Side-chain replacements in a minibinder for chloramphenicol acetyltransferase

The target was bacterial chloramphenicol acetyltransferase.

Target sequence: MVTSYYSIDELKTIGLKCIGKNVRISRYANLYGADEIVIGNDVRIDDYVVLSGKIAIGNNVHIACYCGLFGSYGIELHDFAGLSARVLIYSATDDYSGKSLTNPTVPNKYRDVQGGRVILSRHTIIGAGSIIMHSVTVGEGAAVGAMSMVVKSVNPWTICMGSPARFVKERSRELLDKEKSYLDSIT

Starting binder sequence: GMTDEEIFEEAVENLRSAVENYREMGYSDARIRELLLSRYPYLDEYMPEDNGDYPSLEEVIDELL

A model of the two together, with the target as the first chain:
């Protein structure tokens, strides 16, 4: 195969709910429930990404290889969000307390699935190998270091890391000047 | 799944957030309208299909500006 990306004509056949302009999706990505997935403009989705369920992707988003987004309760990636390689996002989890049975091979009446939408706000960046758990909002401009486990929402314009992820320091807002320059150059 | 109302409310919130961001950057309302229409036309696909009671994307944008 000369390129991993779908051609423009092939993108129309995937059955995405909506797709913008300048979108590159690897043929080696797996999209489950494509009719529930929306993609904006200037998006790149790399090899071996799994997208499943209700997923909304804005503009200027990169999903690097081996990411898994499990959106049964919804996942949103807002403008300029970026996922480094091997990031996992779960909008749902089983109850681990031992009070219920677990996993999808068991009928739902024996499970107690916990779920909630995950939101990666604009200008967020998630370091390689990190995990984002259900019901988390990663605030505007927040950065998550590599190999982190995010179990609670992250404040805007902060840097966090670790397992579980903890605040490290404030993040500069200077990138907003670059965004303005970019937006002035288009449309 | 999400109800029609939840779908519509999410689309409106995304547009409101974008307007706030563009205003903070100092863009005029005319430029903001241009940016929203060019960068967020896909949100119209979030609108409920049987939505005689819901405003169009352009109507929502005009209300936010």
């Amino acid at each position: 195969m000369v390129t991993s990306y779908y051609s423009i004509d092939e993108l129309k056949t995937i059955g995405l709910k909506c797709i913008g302009k300048n979108v590159r999706i690897s043929r080696y990505a797996n999209l489950y429930g494509a009719d529930e997935i929306v993609i904006g403009n200037d998006v790149r989705i790399d090899d071996y990404v799994v997208l499943s369920g209700k997923i909304a992707i804005g503009n200027n988003v990169h999903i690097a290889c081996y990411c898994g987004l499990f959106g049964s309760y919804g996942i949103e990636l807002h403008d300029f969000a970026g996922l480094s390689a091997r990031v996992l996002i779960y909008s749902a989890t089983d109850d681990y307390s031992g009070k219920s049975l677990t996993n999808p091979t068991v009928p739902n009446k024996y499970r107690d699935v916990q779920g909630g939408r995950v939101i990666l706000s604009r200008h967020t960046i998630i370091g390689a190998g990190s995990i984002i758990m259900h019901s988390v909002t990663v605030g505007e401009g927040a950065a998550v270091g590599a190999m982190s486990m995010v179990v609670k929402s992250v404040n805007p314009w902060t840097i966090c890391m670790g397992s579980p992820a903890r605040f490290v320091k404030e993040r500069s807002r200077e990138l907003l000047d670059k965004e303005k320059s970019y937006l002035d150059s288009i449309t | 799944g999400m109800t029609d109302e939840e779908i519509f409310e999410e689309a409106v919130e995304n547009l409101r957030s974008a307007v706030e961001n563009y205003r903070e950057m100092g863009y005029s309302d005319a430029r903001i309208r241009e940016l929203l229409l060019s960068r967020y036309p896909y949100l119209d696909e979030y609108m409920p299909e049987d939505n005689g009671d819901y405003p169009s994307l352009e109507e929502v944008i005009d209300e936010l500006l």

Every structure and binding outcome described here was predicted from computer models of the binder with its target, and none was measured.

The first design carried N21S/Y42W, which was predicted to be beneficial for binding to the target. In the binder's second helix, Y42 had rested against target C18, V38 and G40. W42 left C18 but extended over G58 and N59, hydrogen-bonding to the latter. Glycines leave backbone exposed, which may suit a broad, flat ring. In the first helix, S21 gave up the asparagine's hydrogen bond to target R122 for one to E140. Either replacement could have supplied the gain, and both entered the parent sequence, the best design so far.

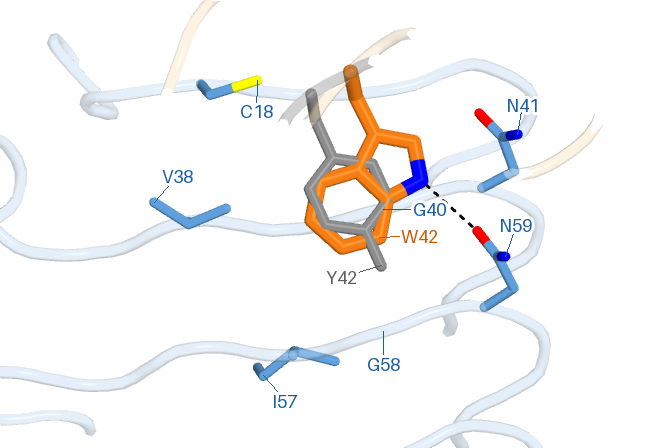
Y42W beside target C18, V38, G40, G58 and N59, with the old side chain in gray, the new one in orange and target residues in blue. Throughout, dashed lines are the polar contacts of just the one model drawn; the discussion ignores those that don't recur across predictions.

When E10V/E45Q was introduced into the binder, predicted binding stayed about the same. E10, in the first helix, had sat near the like charge of target E76, and valine kept that contact without the charge. Q45, in the second helix, touched target C18 as the glutamate had. Removing a repulsion might have been expected to help, but the pair brought no net benefit, and the parent sequence was retained.

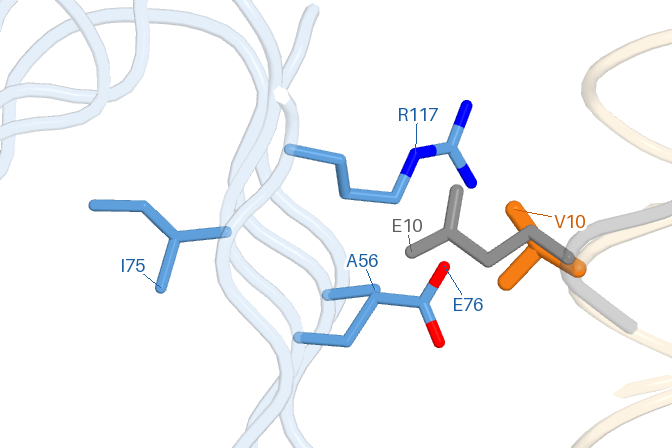
E10V with target A56, I75, E76 and R117.

I'd call M25R/R39N a heavy loser for predicted binding. In the parent sequence, M25 of the first helix lay against target L176, E179 and K180. R39 of the second helix formed a salt bridge with target D79, hydrogen-bonded to N60 and touched N59 and L183. Asparagine is shorter and uncharged, while arginine at position 25 put a charge near target K180. The variant could not be placed reliably on the target, so its contacts were unknown and the blame could not be divided.

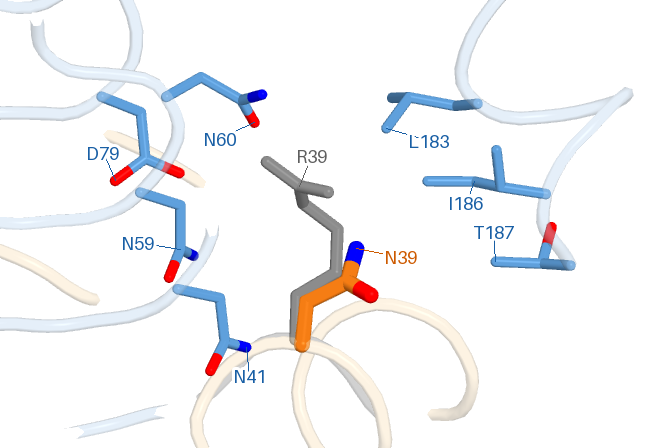
R39N, overlaid on the parent's pose, with target N59, N60, D79 and L183.

For binding to the target, M2W was predicted to be highly beneficial. In the loop at the binder's N-terminus, methionine had touched only target K54. Tryptophan lay across E36, K54 and I55 and hydrogen-bonded to the backbone of E36. Nearby, binder E6 gained a salt bridge with target K54, and binder I7 met target K17. The indole ring offers both a wide nonpolar face and a hydrogen-bond donor, which probably helped anchor this end of the binder. This design became the parent sequence.

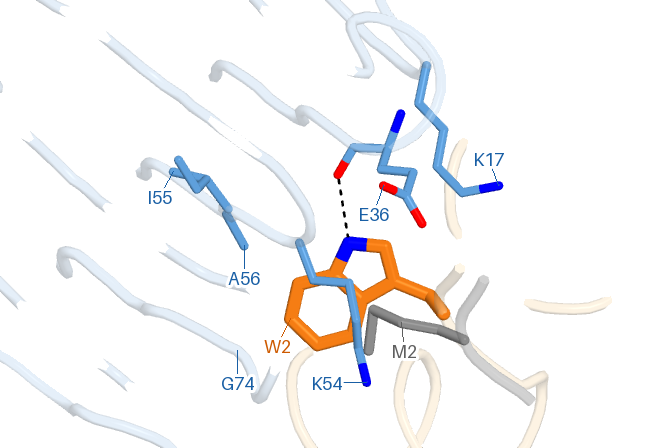
M2W with target K17, E36, K54, I55 and A56.

With E10N/S38K added, binding was predicted to improve. N10 hydrogen-bonded to target E76, so a neutral donor now stood where a like charge had been. In the second helix, S38 had only grazed target N41 and T187, whereas the longer lysine settled against T187. Binder E13 also gained contact with target H78. The new hydrogen bond could explain why this pair helped when the one containing V10 had not, although K38 may have contributed too. Both replacements were carried forward.

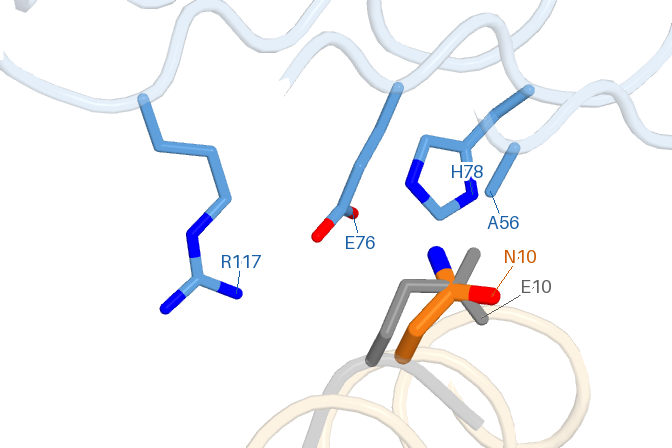
E10N with target A56, E76, H78 and R117.

I'd call W42D a loser for predicted binding, by a wide margin. W42 had covered target C18, V38, G40, G58 and N59, while aspartate made no consistent contact at all. The salt bridges from binder E9 to target R117 and from binder R39 to target D79 also disappeared. A short, charged side chain is costly to remove from water and presumably could not cover this largely uncharged patch. The parent sequence kept W42.

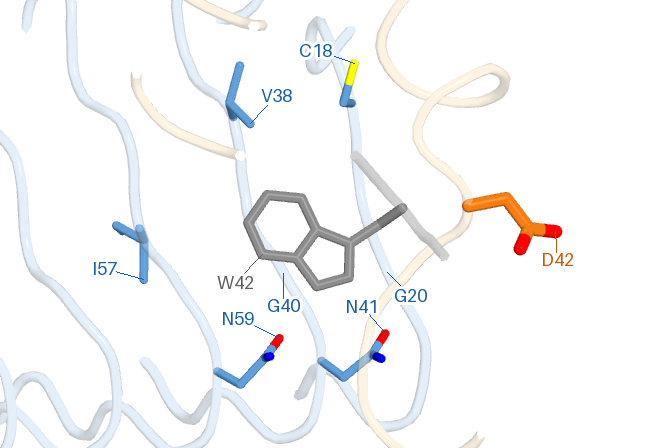
W42D with target C18, V38, G40 and N59.

For binding to the target, Y46E was predicted to be very harmful. About a helical turn beyond W42, the tyrosine had lain against target K17, C18 and V38. Glutamate reached only V38 and formed no salt bridge with K17, and binder N10 lost its hydrogen bond to target E76. The ring had probably been valuable for covering nonpolar surface, including the hydrocarbon part of the lysine. Y46 stayed.

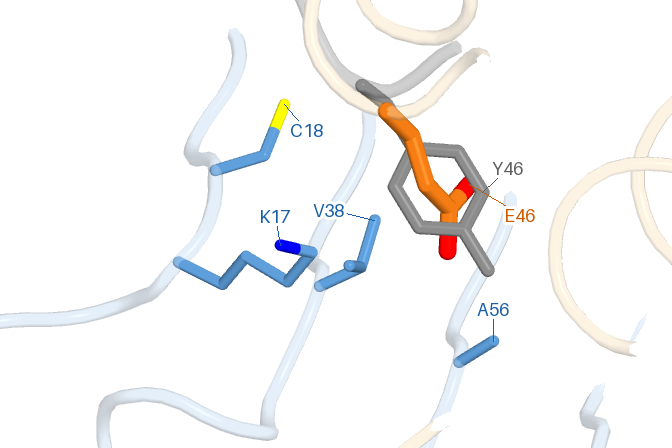
Y46E with target K17, C18, V38 and A56.

When N10L/S21G was introduced, predicted binding weakened. L10 touched target A56 and E76 but could not hydrogen-bond to E76 as asparagine had. S21 had by now only faint contact with target R122, L176 and E179, and G21 merely brushed E140. The lost hydrogen bond may have mattered, but glycine also tends to destabilize a helix, so the cause remained open. Neither replacement was kept.

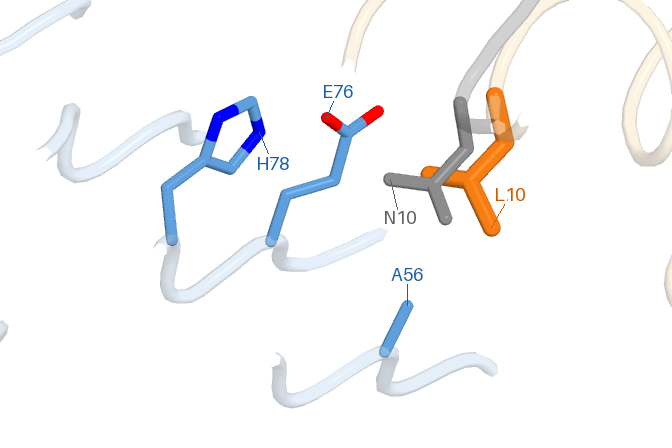
N10L with target A56, E76 and H78.

I'd call W2M/S21H a major loser for predicted binding. H21 reached further than serine and hydrogen-bonded to target R122 and E179. However, M2 held no lasting contact where tryptophan had spanned target E36, K54, I55 and A56, and the salt bridge from binder E6 to target K54 was lost. Given the earlier effect of M2W alone, the reversal was the likelier cause, and the histidine's new bonds did not rescue the design.

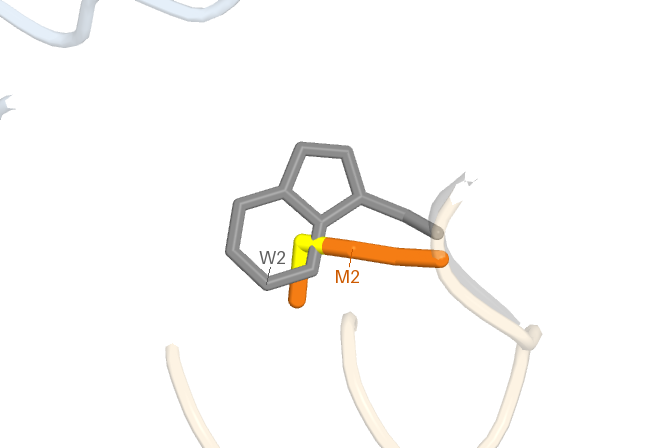
W2M, with the parent binder overlaid on the new pose and no target residue near enough to be drawn.

For binding to the target, S21L/R39E was predicted to be severely harmful. Leucine added bulk where serine had hardly met the target, and glutamate reversed the charge that had paired with target D79. Repulsion from D79 was a plausible cause, but the model found no trustworthy placement for this binder, so neither replacement could be judged separately. The parent sequence stood.

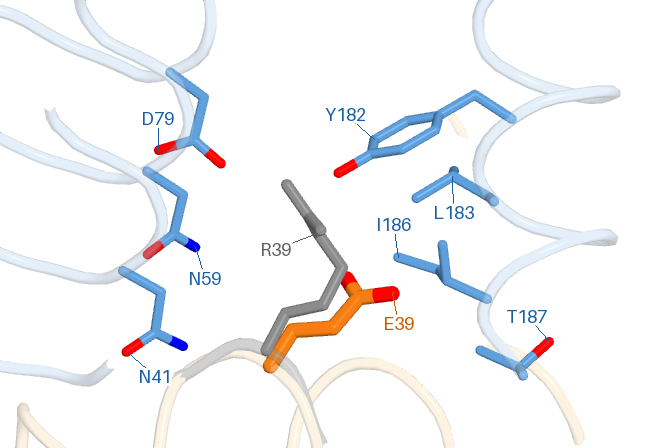
R39E, overlaid on the parent's pose, with target N41, N59, D79 and L183.

With A18L/S21A in the binder, predicted binding fell sharply. Both positions lie in the first helix, near target R122. L18 only skimmed target D79 and R122, little more than alanine had done, and A21 only skimmed R122. Further away, binder W2 lost contact with target I55 and A56. The larger leucine may have shifted how the helix sat, but the local contacts did not explain so large a drop. The pair was discarded.

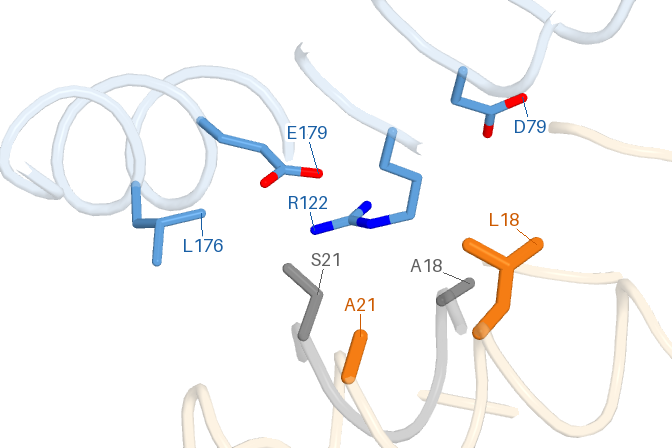
A18L and S21A with target D79, R122, L176 and E179.

I'd call W2M/S21F a big loser for predicted binding. F21 gained real contact with target L176 and E179, but M2 only grazed K54. The tryptophan's hydrogen bond to the target backbone was gone, as were the salt bridges from binder E6 and E9 to target K54 and R117. As with histidine, extra contact at position 21 apparently could not make up for losing W2, and the parent sequence was unchanged.

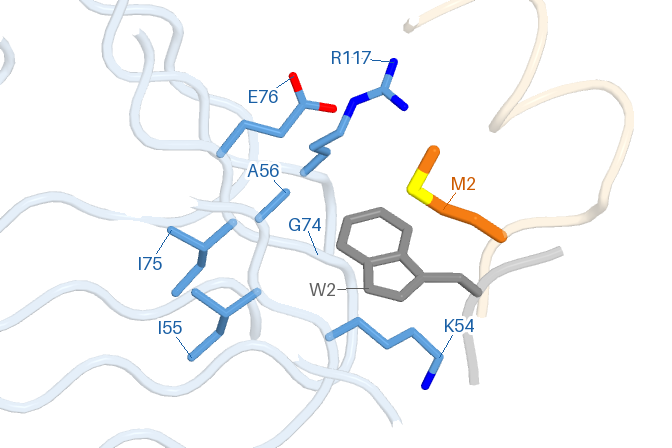
W2M with target K54, I55, A56 and G74.

For binding to the target, M25D/R39I was predicted to be inconsequential. D25 still touched target K180 but brought a like charge near E179. I39 kept a backbone hydrogen bond to target N41 while losing the arginine's links to N59, N60, D79 and L183. Binder S21 gained a hydrogen bond to target E179, but the contacts did not really explain why such losses were tolerated. The salt bridge to D79 was thus dispensable in this setting, which cautions against blaming its loss alone for the results with R39N and R39E. The parent sequence was retained.

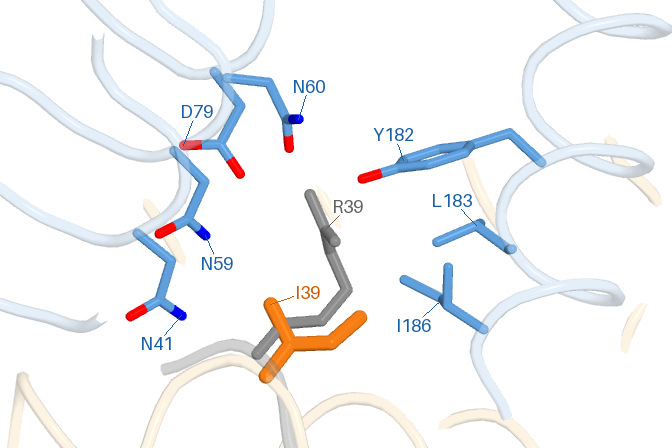
R39I with target N41, N59, N60, D79 and L183.

When W2M/W42Y restored two starting residues, predicted binding weakened greatly. M2 touched only target K54. Y42 still lay against target V38 and G40 but lost C18, G58 and N59, along with the hydrogen bond to N59. Both smaller side chains covered less of the target, although the known cost of methionine at position 2 left the tyrosine's share uncertain. Both tryptophans stayed.

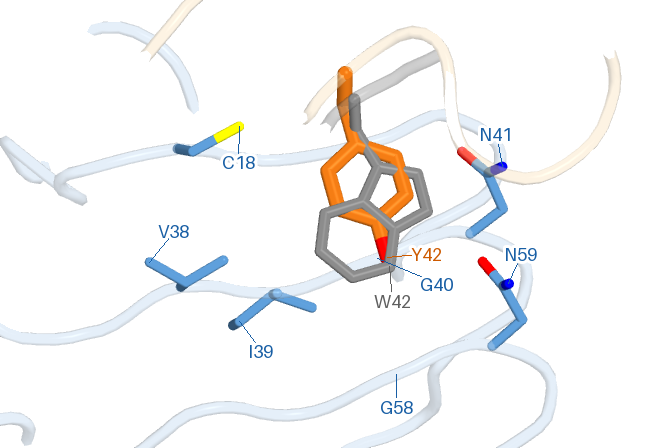
W42Y with target C18, V38, G40, G58 and N59.

I'd call M25W a loser for predicted binding. W25 kept the methionine's contacts with target E179 and K180 and added L183. Yet binder Y27, in the adjoining loop, lost its hydrogen bond to the backbone of target K180, and binder R39 lost its salt bridge to target D79. Since that bridge had proved dispensable once, the likelier explanation was that the bulky ring disturbed the fit against the target's C-terminal helix. M25 was kept.

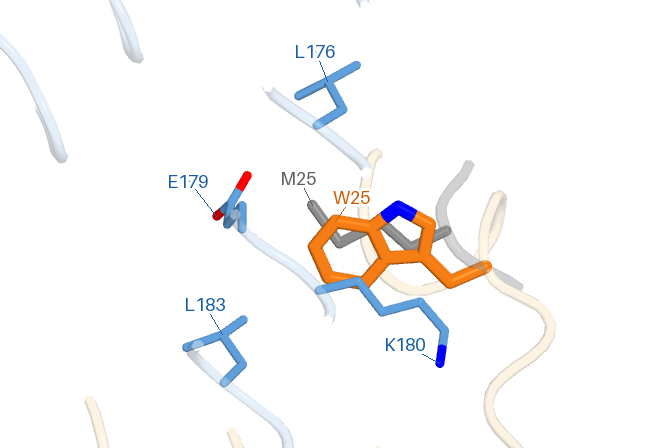
M25W with target L176, E179, K180 and L183.

The best design overall was therefore the parent sequence carrying M2W/E10N/N21S/S38K/Y42W, which was predicted to bind far better than the starting binder, with a confidently modelled interface.

Final binder sequence: GWTDEEIFENAVENLRSAVESYREMGYSDARIRELLLKRYPWLDEYMPEDNGDYPSLEEVIDELL

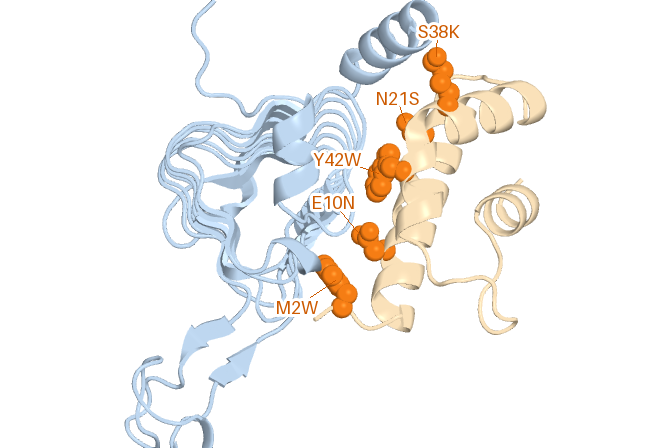
The whole final complex, with the target in pale blue, the binder in pale orange and the side chains that differ from the start as orange spheres.

For this target, the predictions favor large aromatic side chains at binder positions 2, 42 and 46, each supported by a single replacement. W2 covered target E36 and K54 through A56, while donating a hydrogen bond to the backbone. W42 and Y46 together covered the surface around target K17, C18, V38, G40 and N59. Methionine at position 2 and acidic residues at 42 or 46 are the clearest things to avoid.

More tentatively, because the evidence came from paired replacements, the predictions favor a neutral hydrogen-bond donor at position 10 facing target E76, lysine at 38 against target T187, and serine at 21 with alanine at 18. Arginine at 39 suited target D79, although isoleucine was tolerated alongside D25, and the designs with asparagine or glutamate there fared very poorly. Position 25 did better with methionine than with tryptophan, so added bulk beside the target's C-terminal helix is best avoided, even when it brings more contact.